# Reading a minibinder's interface with TsaE

The surface of the target that this binder covers consists of an exposed β-strand, the loops around it and a neighboring helical patch. The target is the tRNA threonylcarbamoyladenosine biosynthesis protein TsaE from Candidatus Kaiserbacteria, possibly a single domain of it, and the binder has 65 residues.

Target sequence: MIYHTKTADDWQDVASQIIEALPKRDGATVLALKGTLGAGKTTCTQSIARVLGVTERVVSPTFVLMQLYDAKHAEFDRLVHIDAYRIEDIEEASVLRLDEYLANPRTLMVVEWPENLEGILPEDNISISIAIEDDGRSITVTQ

Starting binder: GKEPIEVPRREVADAIFDAIQDLAARNAGKRQVFELMLGEDNGQLVYTLRLTVPDGVEEIEFRVQ

Predicted structure:
């Protein structure tokens, strides 16, 4: 599936469609957000969070590795947001205890910079690639 | 606790996870936001766990030995 955004309302609509189309899993659903710095990964995460009924601000100015939110959604009770930009090795990633969150099928995990967690994320993760266009963004969802 | 916790490197992941579970239980029924932050103080690796609830903020600092 390929989506396009130009406005904030577009992002909300695209996020809703992505969440509605998610396949059921025995464990947590992992969204692996790819794209260059400034492409819109955090905006995408914020829109997903709003779909899940997360009302808290989803942005931090510090070196935040992981945030855990209570969600209000038919499919998901928890949003786990990981920004792996600053993770340099496997030992740093182990602090996150990802296995504990991945076992729960009511968890949605959103990972920015998933490249830094290669080999750690489930093979059935869903890739979301965000690319800059002349007048907006293209969002490609695979798997 | 408000005082930093000195933790061996091999134990820090368990210590942080246990703290999350404890804080979540002590604040059961409240909306909860956990943030795990990475930092450094004079060459020492430091993790800060922050819980925000509607009526306050709790922080625990883990200093890695």
């Amino acid at each position: 599936m390929i989506y396009h955004t130009k406005t904030a309302d577009d992002w909300q609509d695209v996020a809703s469609q992505i969440i509605e189309a998610l396949p059921k899993r025995d464990g947590a659903t992992v969204l692996a957000l790819k794209g260059t710095l400034g492409a819109g990964k955090t905006t995408c995460t914020q829109s997903i969070a709003r779909v899940l009924g997360v009302t808290e601000r989803v942005v931090s100015p510090t070196f935040v590795l992981m945030q855990l939110y209570d969600a209000k959604h038919a499919e998901f009770d928890r949003l786990v947001h990981i920004d792996a930009y600053r993770i340099e090795d496997i030992e740093e990633a182990s602090v996150l205890r990802l296995d504990e969150y991945l076992a729960n099928p009511r968890t949605l995990m959103v990972v920015e910079w998933p490249e830094n967690l290669e080999g750690i994320l489930p093979e059935d993760n869903i890739s979301i690639s965000i690319a800059i266009e002349d007048d907006g963004r293209s969002i490609t969802v695979t798997q | 606790g408000k005082e930093p916790i000195e933790v061996p490197r091999r134990e820090v992941a368990d210590a942080i996870f246990d703290a999350i579970q404890d804080l979540a239980a002590r604040n059961a029924g409240k909306r909860q936001v956990f943030e795990l932050m990475l930092g450094e103080d004079n060459g020492q690796l430091v993790y800060t766990l922050r819980l925000t609830v509607p009526d306050g903020v709790e922080e625990i600092e883990f200093r890695v030995q």

The binder's second strand pairs, backbone to backbone, with target residues F63 to L68. Its first helix lies against target L68, V95, R97 and E100, while Y47 on its third strand touches target L65 and V95.

Nothing here was tested at the bench: all structures and effects on binding are a model's predictions. Every substitution is in the binder, and each mutant is compared with the baseline, the best design up to that point.

## 1. Positions 34 and 35

What happens when F34->W and E35->N are made on the second strand? The mutant is predicted to bind more weakly, so the baseline stays. W34 keeps the backbone hydrogen bond and side-chain contact with target L68, but binder I20 loses touch with that leucine, perhaps displaced by the larger ring. The shorter N35 still hydrogen-bonds to target Q67 but no longer rests against it. Either loss could matter.

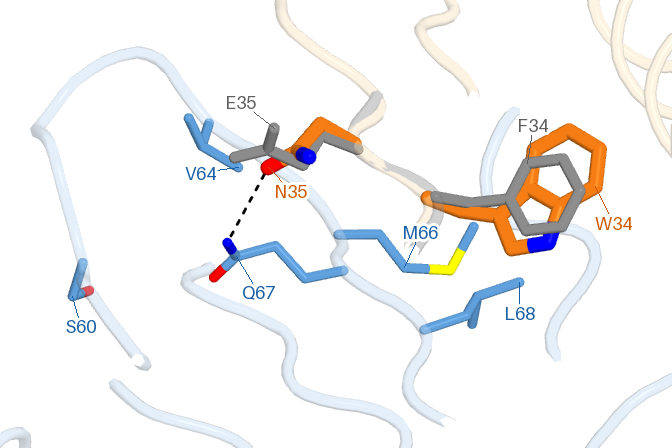
F34->W and E35->N near target V64, M66, Q67 and L68, with old side chains gray, new ones orange and target residues blue. The close-ups each come from a single predicted structure, whose polar contacts are dashed; some don't hold up in repeat predictions, and the text doesn't count them.

## 2. Positions 2 and 32

How does K2->H with Q32->R fare? Predicted affinity rises, and both substitutions enter the baseline. Position 2 has no lasting contact with the target in either form. R32 keeps the backbone hydrogen bond to target D70 and adds a salt bridge that neutral glutamine cannot make. This charge pair is the likeliest source of the gain, although binder R31 loses its hydrogen bond to the D70 backbone.

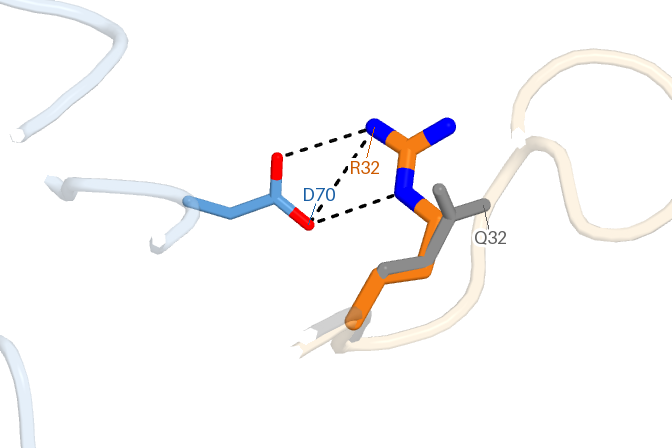
Q32->R beside target D70.

## 3. Positions 20 and 35

Where do I20->L and E35->H place the design? It ranks lower, and neither is kept. L20 touches target L68 just as isoleucine does. H35 retains both the hydrogen bond and the packing with target Q67, and also reaches target V64. These contacts do not explain the decline.

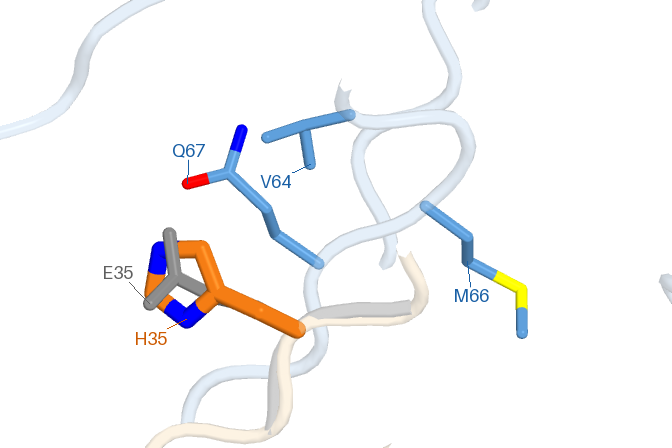
E35->H with target V64, M66 and Q67.

## 4. Positions 17 and 34

What follows from F17->I and F34->I? The pair is computed to be unfavorable and is dropped. I17 still meets target R97 and E100 and adds Y101, while I34 stays on target L68. Elsewhere, binder R32 trades its backbone hydrogen bond with target D70 for packing, and binder L38 leaves target L65. Replacing the rings with smaller, branched side chains may loosen both ends of the strand, a cost not offset by binder R31 moving away from the like-charged target K72.

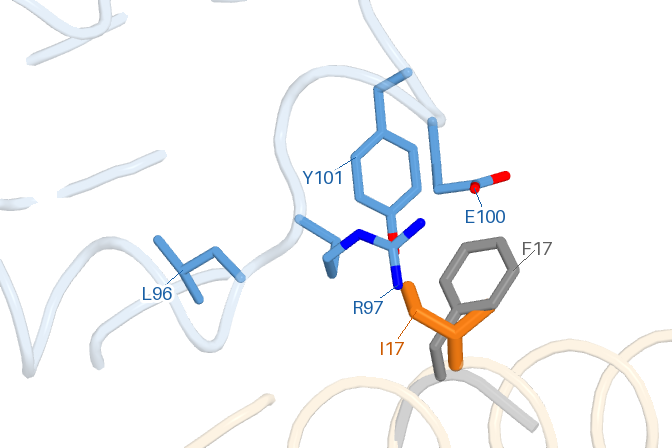
F17->I among target L96, R97, E100 and Y101.

## 5. Positions 34 and 37

What do F34->W and M37->F do together? Predicted affinity falls sharply, leaving the baseline in place. F37 adds target F63 to methionine's contact with target V64. As in mutant 1, however, W34 comes with the separation of binder I20 from target L68, which suggests crowding by the indole. The rigid F37 may contribute to the loss too.

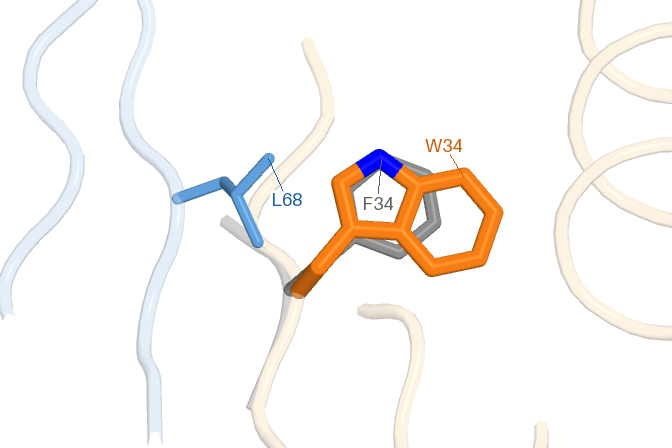
F34->W next to target L68.

## 6. Positions 3 and 4

How does the design respond to E3->R and P4->T on the first strand? It is predicted to bind more tightly, and both are carried forward. Neither position touches the target consistently, before or after, so contacts offer no explanation. Threonine supplies a backbone NH that proline lacks and generally suits strands, so an effect on the binder's own fold is conceivable.

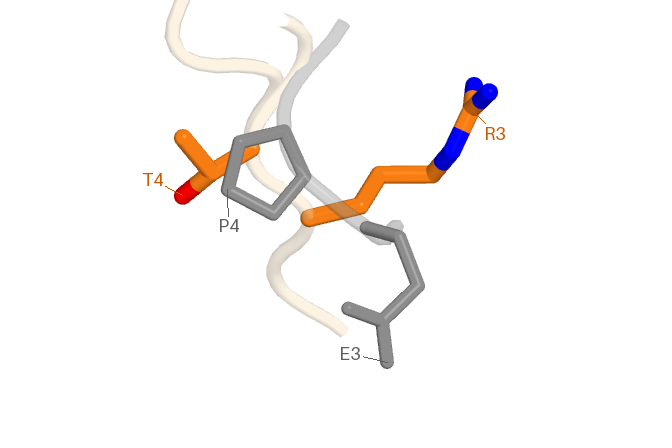
E3->R and P4->T, with no target residue close enough to show.

## 7. Positions 32 and 34

What is the effect of R32->H with F34->W? The mutant ranks lower and is set aside. H32 keeps the backbone hydrogen bond to target D70, but this shorter, mostly neutral side chain loses the salt bridge. W34 maintains its contacts with target L68. The result fits a role for the charge pair, though tryptophan appears in earlier losing mutants and may share the blame.

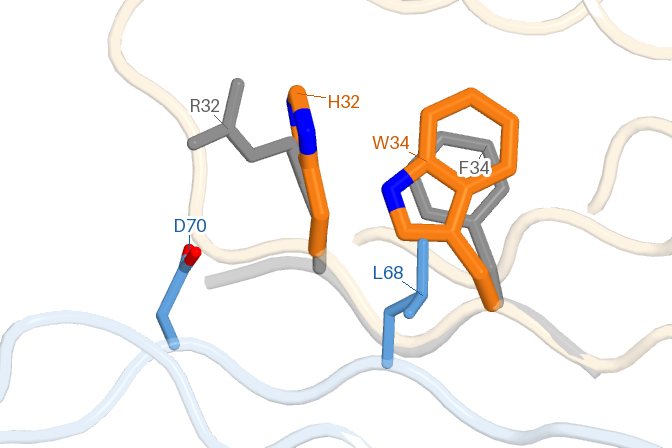
R32->H and F34->W with target L68 and D70.

## 8. Positions 34 and 36

How do F34->L and L36->Y compare with the baseline? They are computed to be strongly unfavorable and are discarded. Both keep their backbone pairing, and Y36 extends past target M66 to L96. Meanwhile, binder L38 and Y47 both lose target L65, and binder R32 loses its backbone hydrogen bond to target D70. The bulky tyrosine may wedge the surfaces apart, gaining one neighbor at the expense of others.

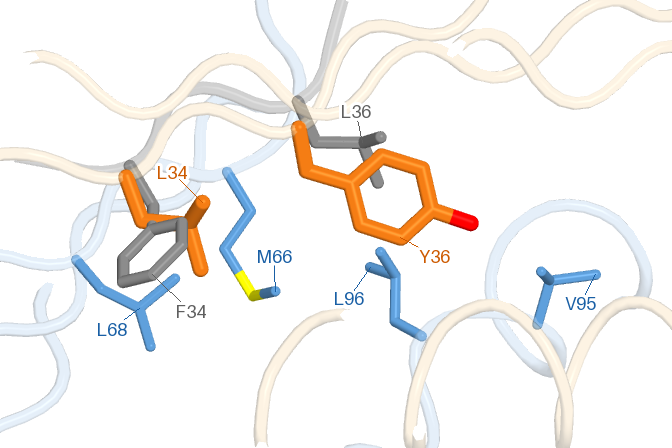
F34->L and L36->Y near target M66, L68, V95 and L96.

## 9. Positions 35 and 37

What comes of E35->K and M37->P? The mutant is predicted to bind much more weakly and is not retained. K35 lies against target Q67 without the glutamate's hydrogen bond. P37 touches target V64 but not F63, which M37 reaches in this baseline. Proline also constrains the backbone and may distort the pairing strand. A new contact between binder I16 and target V95 does not compensate.

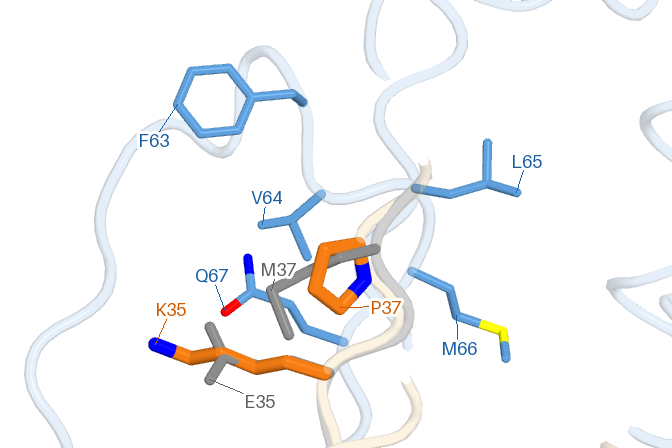
E35->K and M37->P along target F63 to Q67.

## 10. Positions 30 and 34

Which way do K30->Y and F34->M move the design? Predicted affinity falls, so the baseline holds. Loop position 30 only grazes target D70 with either side chain. M34 preserves the contacts with target L68, but binder R32 loses its backbone hydrogen bond to D70. Flexible methionine may steady this end of the strand less well than phenylalanine, though the lost lysine charge could also count.

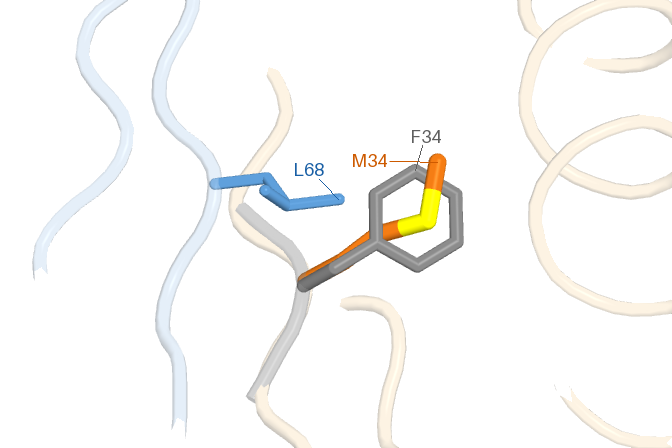
F34->M beside target L68.

## 11. Positions 20 and 47

What results from I20->K with Y47->F? The design ranks far lower, and both are dropped. F47 keeps the contacts with target L65 and V95, while K20 touches target Y101 as well as L68. Placing a charge in these largely nonpolar surroundings is probably costly, but the effect of removing the tyrosine hydroxyl cannot be separated from it.

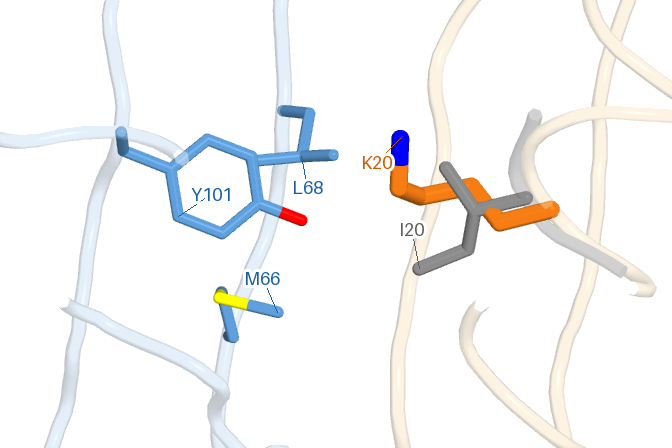
I20->K among target M66, L68 and Y101.

## 12. Positions 34 and 38

How does the binder take F34->A and L38->E? It is predicted to bind more weakly, and the baseline is unchanged. A34 retains its contacts with target L68 but offers much less nonpolar surface. E38 stays paired with target F63, still touches L65 and gains a backbone hydrogen bond with R86. That bond apparently does not repay the loss of two large hydrophobic side chains.

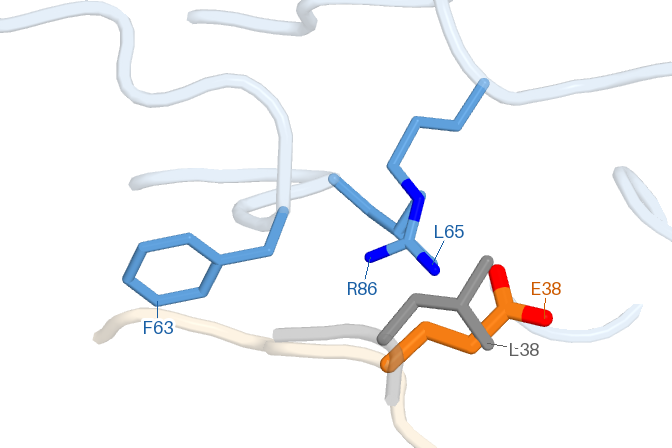
L38->E with target F63, L65 and R86.

## 13. Positions 20 and 33

What do I20->F and V33->R bring? Predicted affinity falls steeply, and neither is adopted. F20 adds target Y101 to its contact with L68, and binder I16 and L36 both gain target V95. R33 stays against target Y69 but loses E56, forming no salt bridge despite the opposite charges. The larger side chains may shift the fit, though the contacts hardly account for so large a drop.

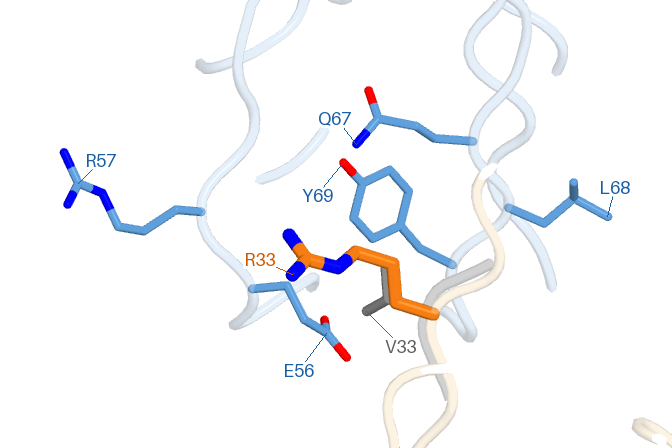
V33->R near target E56, R57 and Y69.

## 14. Positions 17 and 32

Where does F17->Y with R32->I stand? It ranks lower and is left behind. Y17 keeps target R97 and E100, hydrogen-bonds to E100 and reaches Y101. I32 merely brushes target L68, Y69 and D70, having lost both the salt bridge and the backbone hydrogen bond to D70. As in mutant 7, removing this arginine is a plausible cause, and it could mask a benefit from tyrosine.

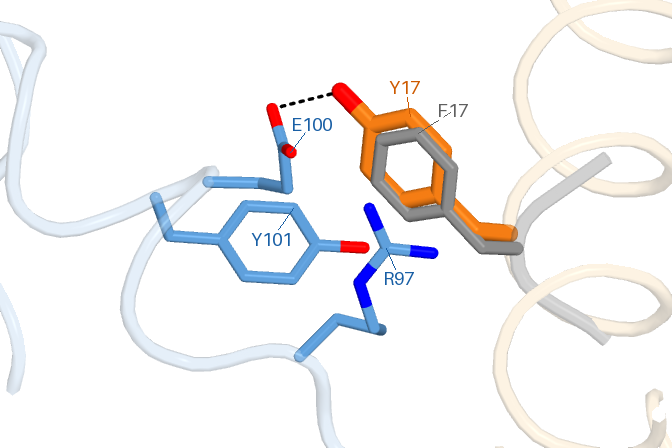
F17->Y with target R97, E100 and Y101.

## 15. Positions 13 and 35

What is the outcome of A13->L and E35->H? The mutant ranks far lower and is dropped. The model cannot place it reliably on the target, so its contacts are unknown. In the baseline, the small A13 sits against target R97. Since H35 is compatible with a defined complex in mutant 3, suspicion falls mainly on the bulkier L13.

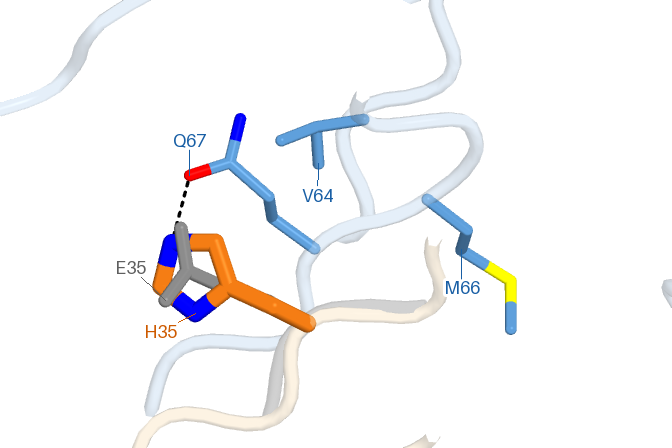
E35->H near target V64, M66 and Q67.

## 16. Positions 13 and 33

How does A13->L fare alongside V33->T? This combination is computed to be highly unfavorable, and the baseline stands. Again the binding arrangement is uncertain. Threonine resembles valine in shape but brings a hydroxyl to a position facing target E56 and Y69. The shared L13 suggests that the helix has little room near target R97, although it is never tried alone.

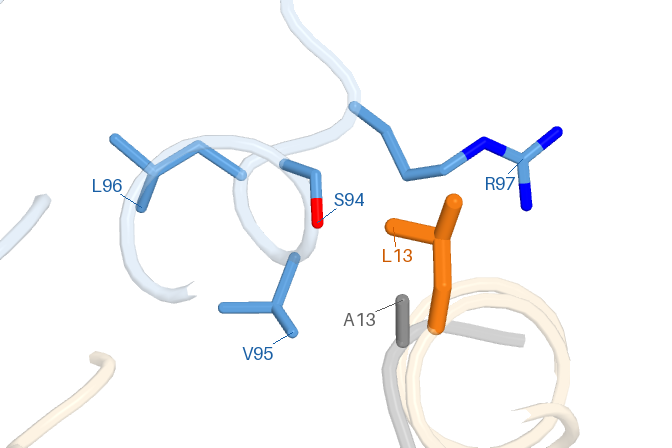
A13->L beside target S94, V95, L96 and R97.

## 17. Positions 34 and 36

What happens with F34->Y and L36->D? The mutant ranks far lower and is not kept. No dependable complex emerges, so any explanation rests on the baseline, where F34 meets target L68 and L36 meets target M66. Aspartate is a poor strand former and would put a charge against that methionine. Tyrosine's hydroxyl may add to the mismatch.

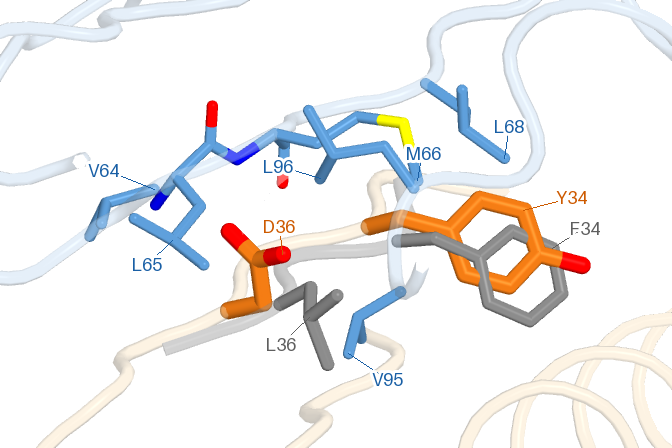
F34->Y and L36->D, laid onto the earlier design's pose, near target L65, M66, L68 and V95.

## 18. Positions 21 and 44

What do Q21->L and Q44->R do to the design? Predicted affinity rises, and both join the baseline. Neither position 21 on the first helix nor position 44 on the third strand makes a persistent contact with the target, before or after. Leucine's preference for helices or arginine's added charge might help indirectly, but the contacts leave the gain unexplained.

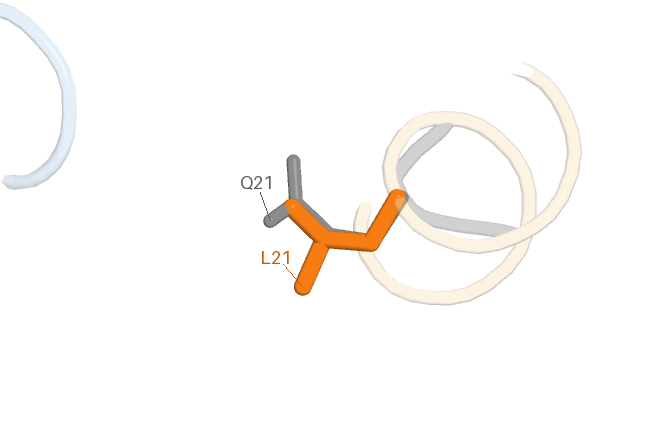
Q21->L, with no target residue near enough to draw.

## What this target wants from a binder

The best design is mutant 18, which carries K2->H, E3->R, P4->T, Q21->L, Q32->R and Q44->R. It ranks far higher than the starting binder, and its interface is predicted with confidence.

Final binder: GHRTIEVPRREVADAIFDAILDLAARNAGKRRVFELMLGEDNGRLVYTLRLTVPDGVEEIEFRVQ

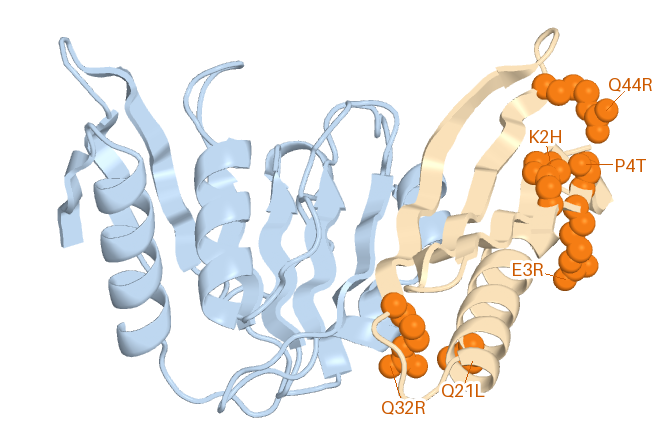
The final complex, with the target pale blue, the binder pale orange and side chains that differ from the start shown as orange spheres.

Because substitutions come in pairs, preferences at single positions remain inferences. The predictions favor an intact pairing strand, with binder F34, L36 and L38 hydrogen-bonded through the backbone to target L68, M66, L65 and F63. Their nonpolar side chains cover target L68, M66 and L65, helped by binder M37 on target F63 and V64 and binder Y47 on target L65 and V95. Every mutant that replaces F34 ranks lower.

At the strand's start, the predictions favor positive charge: binder R32 pairs with target D70, despite the nearby target R78, and binder R31 pairs with target E56. Next along, the compact V33 suits target E56 and Y69, and binder E35 rests against target Q67. On the helix, the favored arrangement is a small A13 against target V95 and R97, an acidic D14 paired with R97, an aromatic F17 over R97 and E100, and a medium-sized nonpolar I20 on target L68.

The predictions argue against extra bulk at binder positions 13, 20, 34 and 36, charge at the nonpolar positions 20, 36 and 38, and proline in the pairing strand. Additional contacts often accompany a lower rank, so the computed results favor preserving the existing fit, pairing a charge at its edge and exploring positions away from the interface.